The site on this STAS/SEC14 domain-containing protein, from an unclassified Hymenobacter, posed an awkward chemical problem. Greasy side chains lay among polar groups across helices, strands and loops, and covering one kind risked cutting the other off from water. The starting point was an 84-residue helical minibinder. All structures and outcomes here were computed, and none was measured.

Target sequence: MVDFLALTHQPATSVLVARWLRAATPEELQQGYHELLSVATLHKVRYWLLDLRRRGPVSTELVQWVQQTFFPHAARELQGSIYLSYFISPDHLEQLQLQPDWFAEDQGHCLARLFTDERQATEWLSQTRQQEQVA

Starting binder: NPEEEKKELKKAVKRAKQLLLLLLFFPPGSDDFNKIVRKLEKEFKEVKEEFEKLKKNFPEDERKEYEEKIERMEKALKNLKKLQ

In silico complex, binder last:
């Protein structure tokens, strides 16, 4: 267990919660995403809540790696789309003067939504899981 | 050809959304933030240009959706440029 990332699998809802507990180095960030995928693969979970409120700033290179390499790889390993709730501080959105609905993303390997309320973030993942299983 | 132009409009909107997502991860005023805002301005310009080419080919409801989206993009860009 590392001190910068807490991973909690919630079997009842089939959600994997990843909480960044502090600012992390680039190496710790990459290690954290690899550990996240390892846990997600073990439990076959494609519904992830990413708590980014405490993570701190990150480089352009890390964000590009996560979006262009890590998520597509994770979707292949899990044989399905990854559903992401990004849980961030409300103050951050207010600083940018942006609304959460701007960040809705539907790419084949990854579907993402932004939230400032953890309950809403979890509810979206539950609803999406139910809709996917009925299809 | 309208179908090819709709494809280009959708690509520009997609790129703009990805740039907005990237902004969440950089301090306002940083070099990376400023670089992304400049790229975002370019993509918003392309969205507007492609929409103007297609304006008459959209049903009224789709046309209004894009007009609203473009207005929101212009407001967002204005606010983001204040943070540079």
């Amino acid at each position: 267990m590392v001190d910068f990332l807490a991973l909690t699998h919630q079997p009842a809802t089939s959600v994997l919660v990843a909480r960044w507990l502090r600012a992390a180095t680039p190496e710790e960030l990459q290690q954290g995403y690899h550990e996240l995928l390892s846990v997600a693969t073990l439990h076959k979970v494609r519904y992830w809540l990413l708590d980014l409120r405490r993570r701190g700033p990150v480089s352009t290179e890390l964000v590009q790696w996560v979006q262009q390499t890590f998520f597509p790889h994770a979707a292949r390993e899990l044989q399905g789309s990854i559903y992401l709730s990004y849980f961030i501080s409300p103050d951050h959105l207010e600083q940018l003067q942006l609304q959460p609905d701007w960040f809705a993303e539907d790419q084949g390997h990854c579907l993402a939504r932004l939230f400032t309320d953890e309950r809403q973030a979890t509810e979206w993942l539950s609803q999406t899981r139910q809709q996917e299983q009925v299809a | 050809n309208p179908e090819e132009e709709k494809k280009e409009l959708k690509k520009a909107v997609k790129r703009a959304k990805q740039l907005l997502l990237l902004l969440l991860f950089f301090p306002p005023g940083s070099d990376d933030f400023n670089k992304i805002v400049r790229k975002l301005e370019k993509e918003f310009k392309e969205v507007k240009e492609e929409f103007e080419k297609l304006k008459k080919n959209f049903p009224e409801d789709e046309r209004k959706e894009y007009e609203e989206k473009i207005e929101r993009m212009e407001k967002a860009l204005k606010n983001l440029k204040k943070l540079q």

Every edit was made to the binder and compared with the reference, meaning the best design up to that point.

## Round 1: Lys69

Bearing the Lys69 to Thr edit, the binder was predicted to bind with about the same strength. Both side chains, on helix 3, only grazed target Trp102, so there was apparently little to lose. The reference stood.

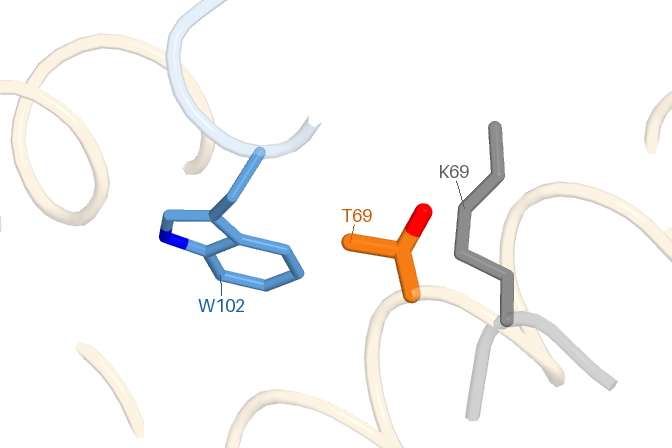
Lys69 to Thr beside target Trp102, with the old side chain gray, the new one orange and target residues blue. Throughout, dashed lines are the polar contacts of just the one model drawn; the text follows the consensus of the predictions, so the two can differ.

## Round 2: Leu83

With Leu83 to Thr, predicted affinity decreased, and the edit was dropped. The helix 3 leucine had rested against target Leu96. Shorter, more polar threonine might cover it less well, but the variant could not be placed reliably, so that remained a guess.

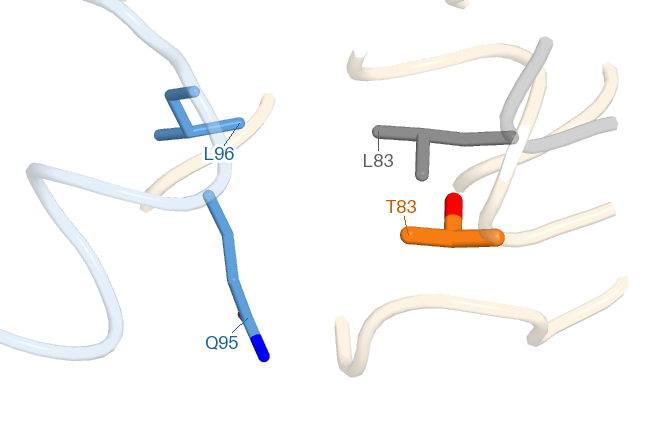
Leu83 to Thr, with target Gln95 and Leu96.

## Round 3: Lys17 and Asp32

Were the binder to take on Lys17 to Arg and Asp32 to Glu, the expected result would be little change in binding. On helix 1, lysine's hydrogen bond to the backbone of target Ala104 gave way to glancing arginine contacts. Neither acid at position 32, on helix 2, engaged the target steadily. Both edits preserved charge, and neither was kept.

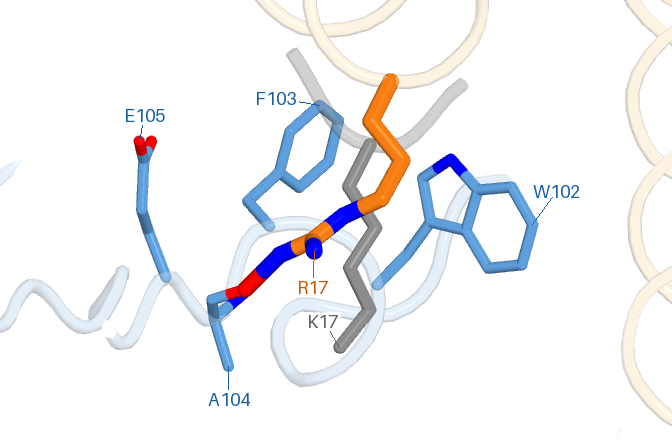
Lys17 to Arg, with target Trp102, Phe103, Ala104 and Glu105.

## Round 4: Phe26 and Asn79

Carrying Phe26 to Met and Asn79 to His, the binder was predicted to bind more strongly, and it became the reference. In the loop after helix 1, phenylalanine had covered target Val58, Ser59 and Thr60, whereas methionine only brushed that stretch.

On helix 3, asparagine had hydrogen-bonded to target Gln97. Histidine lay against target Leu96 and Gln97 and bonded to the backbone of target Gln95. A polar ring plausibly suited this mixed surface, but the credit could not be divided between the edits.

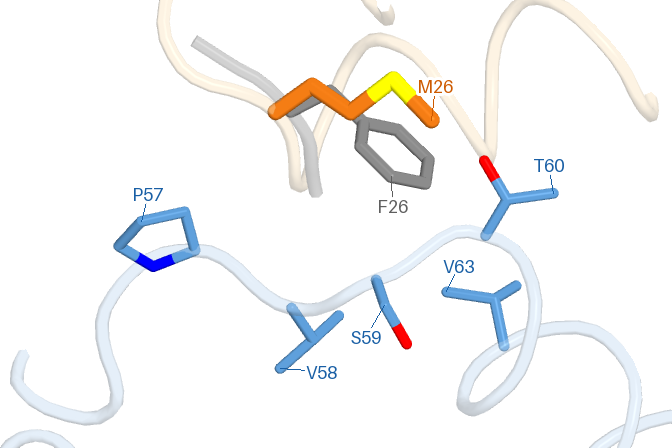
Phe26 to Met, with target Pro57, Val58, Ser59, Thr60 and Val63.

## Round 5: Pro27

With Pro27 to Glu, computed affinity increased, and the edit was carried forward. The loop proline had scarcely reached target Pro57, while glutamate settled against it. Binder Phe25 also traded its packing on target Val58 for target Val63 and Tyr86. With no salt bridge appearing, a freer backbone and better fit seemed likelier causes than charge.

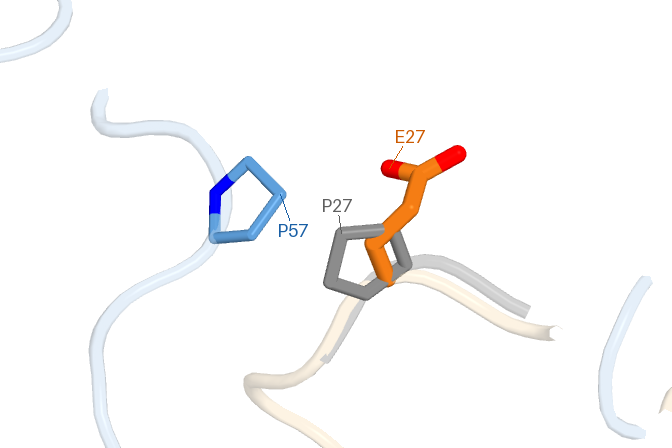
Pro27 to Glu, beside target Pro57.

## Round 6: Leu20

Changing Leu20 to Met led to a predicted loss of binding, so leucine stayed. From helix 1 it had touched both target Leu98 and Trp102, while methionine kept only the tryptophan. Binder Lys17 lost its hydrogen bond too. A flexible, unbranched chain may have filled this space less snugly.

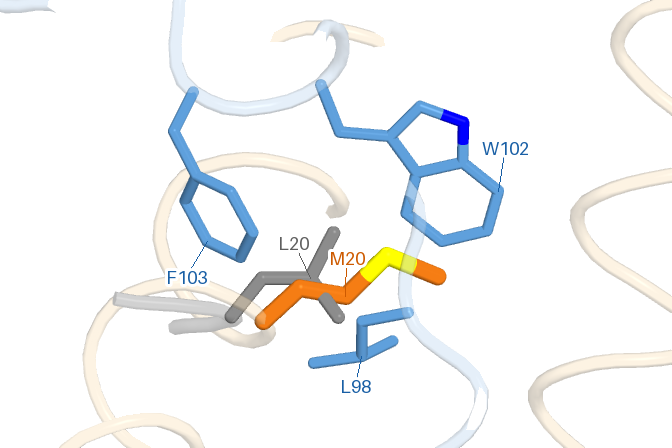
Leu20 to Met, with target Leu98, Trp102 and Phe103.

## Round 7: Arg72

With Arg72 to Gln, the binder was expected to hold the target about as tightly, and the reference stood. This helix 3 position gave up a salt bridge with target Asp101, but still leaned on target Trp102 and gained a hydrogen bond to it. The charge pair was apparently replaceable.

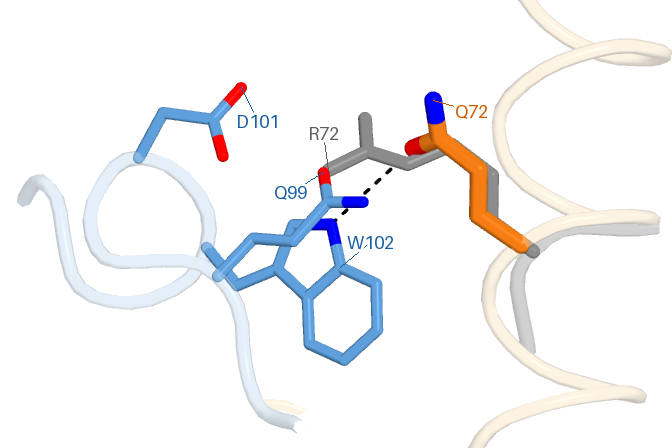
Arg72 to Gln, with target Gln99, Asp101 and Trp102.

## Round 8: Phe25

After Phe25 to Tyr, modelled affinity fell, so phenylalanine remained. At the end of helix 1, its ring had nestled among target Leu52, Val63 and Tyr86. Tyrosine kept the backbone hydrogen bond with target Val58, but exchanged the Tyr86 contact for target Arg55 and Val58. Its hydroxyl found no partner and may have repositioned the ring in this largely nonpolar pocket.

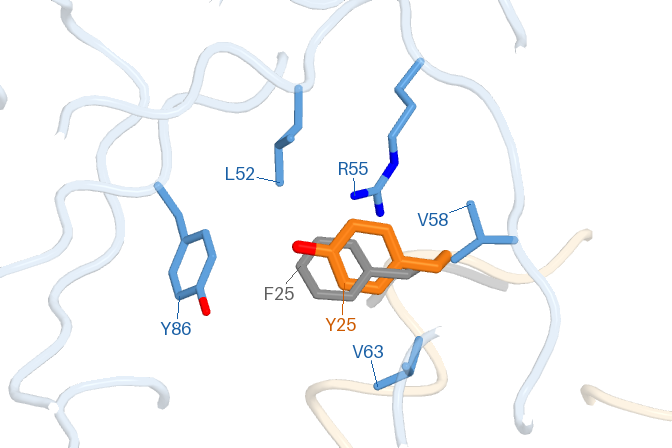
Phe25 to Tyr, with target Leu52, Arg55, Val58, Val63 and Tyr86.

## Round 9: Asp32

Were Asp32 changed to Tyr, the predicted result would be a large loss of binding. Aspartate had sat near target Glu61, so removing its charge might have seemed helpful. Yet tyrosine only skimmed target Thr60 and Glu61, and binder Leu21 lost target Gln67. The ring may have been too bulky for this polar edge, though the contacts did not explain so large a drop. Aspartate stayed.

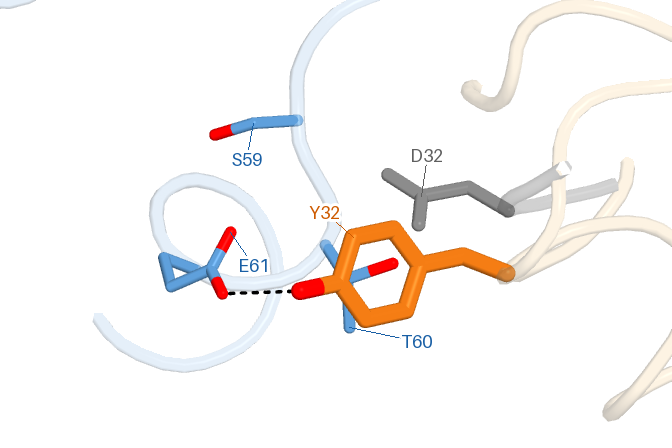
Asp32 to Tyr, with target Ser59, Thr60 and Glu61.

## Round 10: Leu24 and Pro28

Bearing Leu24 to Arg and Pro28 to Asp, the binder was predicted to bind far less strongly, and both were discarded. Leu24, on helix 1, had packed against target Phe103 and Leu114, its backbone bonded to target His92. Arginine instead paired with target Glu105 in a different binding pose. In the loop, proline's faint contact with target Gln95 and Leu96 vanished with aspartate. Putting charge into a greasy patch was a plausible cause, but neither edit was tested alone.

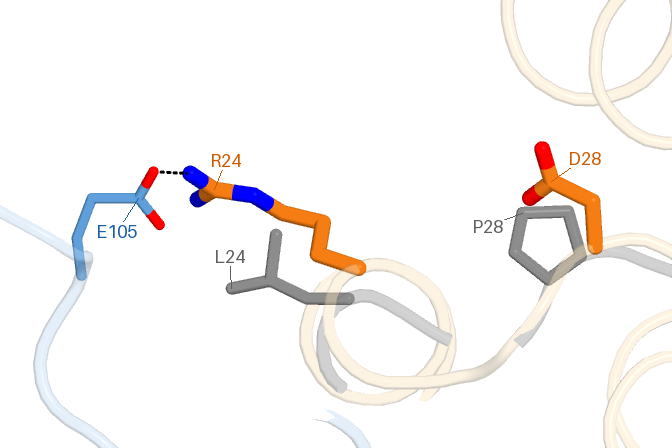
Leu24 to Arg and Pro28 to Asp, with target Glu105 and the old binder laid onto the new pose.

## Round 11: His79

With His79 to Ile, predicted affinity decreased sharply, so histidine was retained. Isoleucine still touched target Gln97, but lost target Leu96 and could not hydrogen-bond to the backbone of target Gln95. Binder Leu83 also came off target Leu96. This suggested that the position needed a polar group as well as packing.

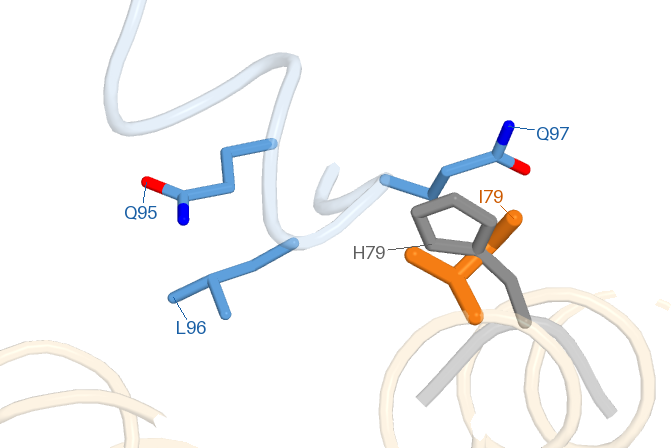
His79 to Ile, with target Gln95, Leu96 and Gln97.

## Round 12: Leu22 and Glu27

Taking on Leu22 to Arg and Glu27 to Ile cost the binder much of its predicted binding, and the reference stood. Leu22, on helix 1, had lain against target Thr60 and Val63, which arginine hardly touched, and binder Phe25 lost that valine too. Isoleucine met target Pro57 as glutamate had. The contacts pointed toward the arginine, though the pairing left blame unsettled.

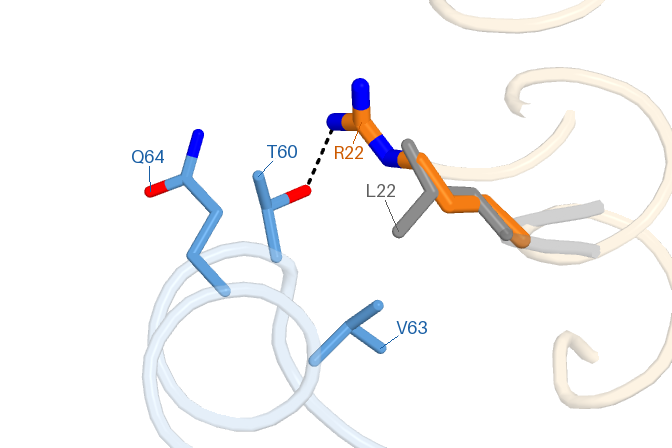
Leu22 to Arg, with target Thr60, Val63 and Gln64.

## Round 13: Met73

Carrying Met73 to Leu, the binder had essentially unchanged computed strength, and methionine stayed. Either hydrophobic side chain reached target Trp102 from helix 3. Binder Lys17 lost its hydrogen bond without clear cost, suggesting that this bond was not decisive.

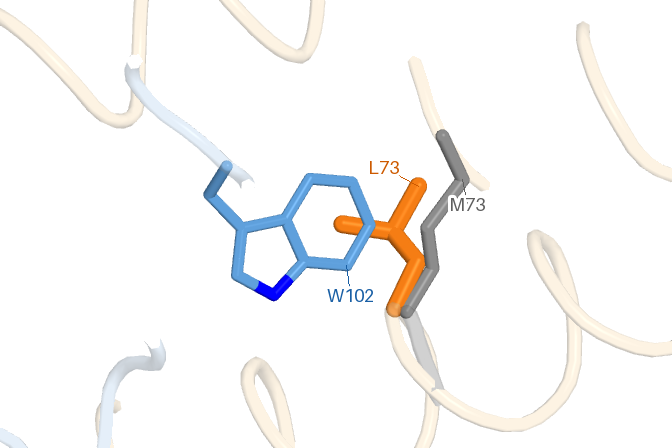
Met73 to Leu, beside target Trp102.

## Round 14: Met26

With Met26 to Ala, predicted affinity rose, making this the new reference. Methionine had by then been resting on target Thr60, while alanine only grazed target Pro57 and Val58. Elsewhere, binder Ala76 gained target Trp102, binder Leu80 gained target Leu96, and binder Leu20 shifted from target Leu98 to Phe103. Less bulk in the loop may have let the helices seat better.

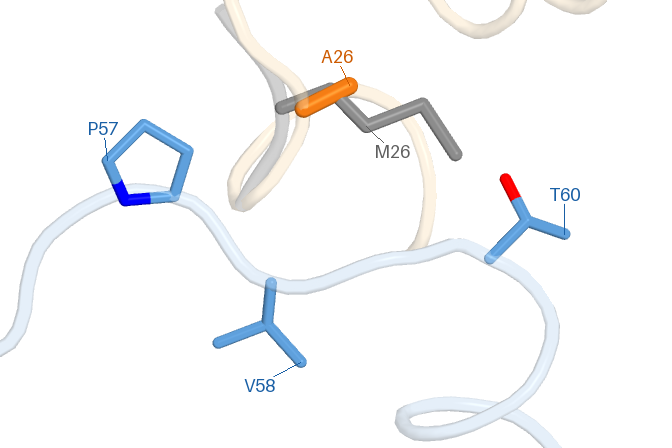
Met26 to Ala, with target Pro57, Val58 and Thr60.

## Round 15: Ile36 and Lys69

Were the binder given Ile36 to Gln and Lys69 to Thr, a loss of binding would be expected. On helix 2, position 36 swapped a light touch on target Thr60 for one on target Gln64, while Thr69 just reached target Trp102. Binder Asp32 lost a hydrogen bond to the target Thr60 backbone, and binder Leu24 lost target Phe103. Thr69 had been neutral in an earlier background, making glutamine the likelier cause. Neither was kept.

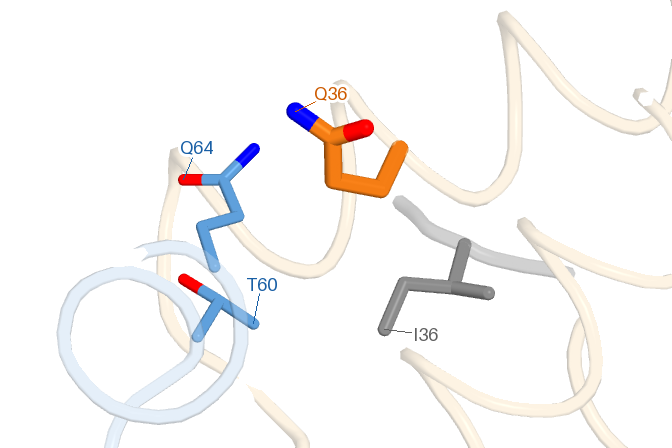
Ile36 to Gln, with target Thr60 and Gln64.

## Round 16: Leu80

Bearing Leu80 to Glu, the binder was predicted to bind much more weakly, so leucine remained. It had covered target Leu96 from helix 3, but glutamate made little contact and the pose shifted. A carboxylate probably gained nothing beside that leucine to repay shedding its water.

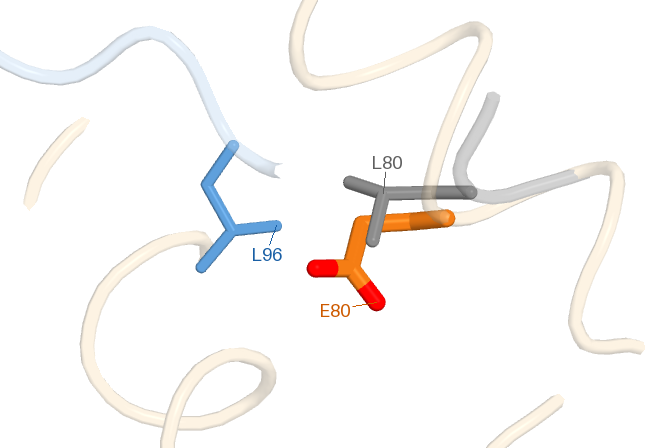
Leu80 to Glu beside target Leu96, with the old binder laid onto the new pose.

## Round 17: Leu23

After Leu23 to Ile, modelled affinity stayed put, as did the reference. Both helix 1 isomers merely brushed target Leu96, with isoleucine also grazing target Leu98. Nearby packing rearranged, but this marginal position seemed to tolerate either shape.

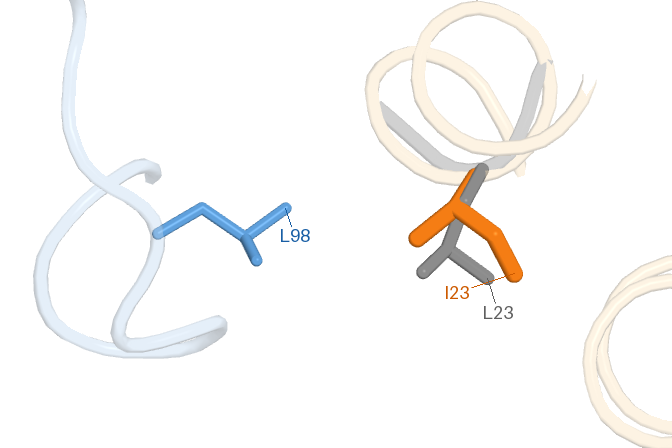
Leu23 to Ile, beside target Leu98.

## Round 18: Leu20

Changing Leu20 to Phe brought a predicted loss of binding, and the edit was dropped. The ring kept target Trp102 but traded target Phe103 for Leu98, while binder Ala76 lost the tryptophan and binder Phe33 lost target Leu96. Since methionine had also fallen short, leucine's compact, branched shape seemed to matter beyond hydrophobicity alone.

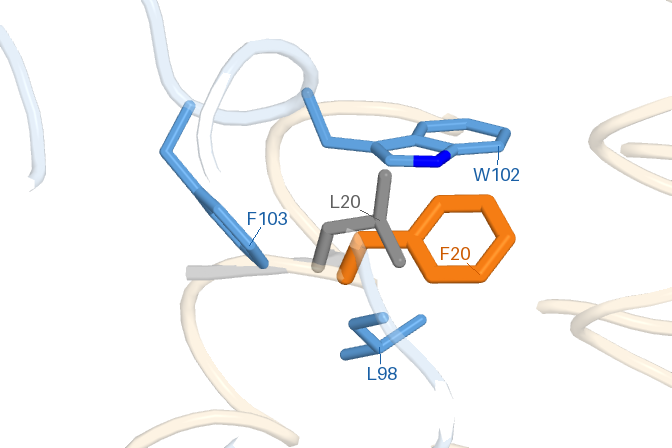
Leu20 to Phe, with target Leu98, Trp102 and Phe103.

## The resulting design

The best design overall came from round 14 and carried Phe26 to Ala (by way of Met), Pro27 to Glu and Asn79 to His. Its interface was confidently modelled, and its predicted binding was far better than at the start.

Final binder: NPEEEKKELKKAVKRAKQLLLLLLFAEPGSDDFNKIVRKLEKEFKEVKEEFEKLKKNFPEDERKEYEEKIERMEKALKHLKKLQ

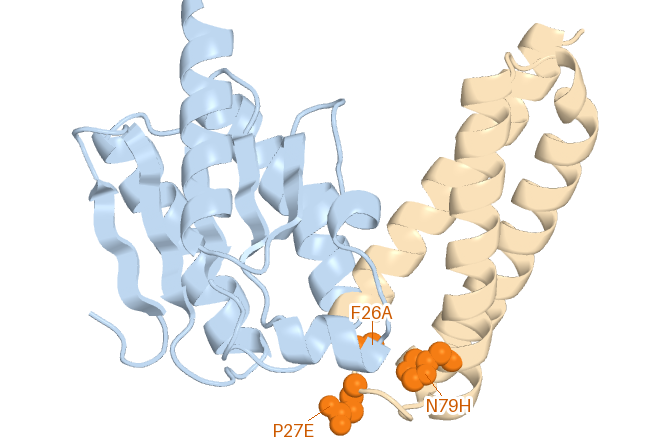
The whole final complex, with the target pale blue, the binder pale orange and side chains that differ from the start as orange spheres.

The predictions favored well-fitted hydrophobic side chains over three target patches. Binder Phe25 and Leu22 covered the area around target Val63, binder Leu20 and Leu24 met target Phe103 with Leu20 also on Trp102, and binder Leu80 and Leu83 covered target Leu96. At the edges, they favored a small residue at binder position 26, glutamate over proline at 27, a hydrogen-bonding histidine at 79, and aspartate at 32, which ended up bonded to target Thr60.

Binder positions 17, 23, 69, 72 and 73 tolerated the modest swaps tried. The predictions argued against charged or polar replacements for the interface leucines, methionine or phenylalanine at 20, tyrosine at 25 or 32, and a purely greasy side chain at 79.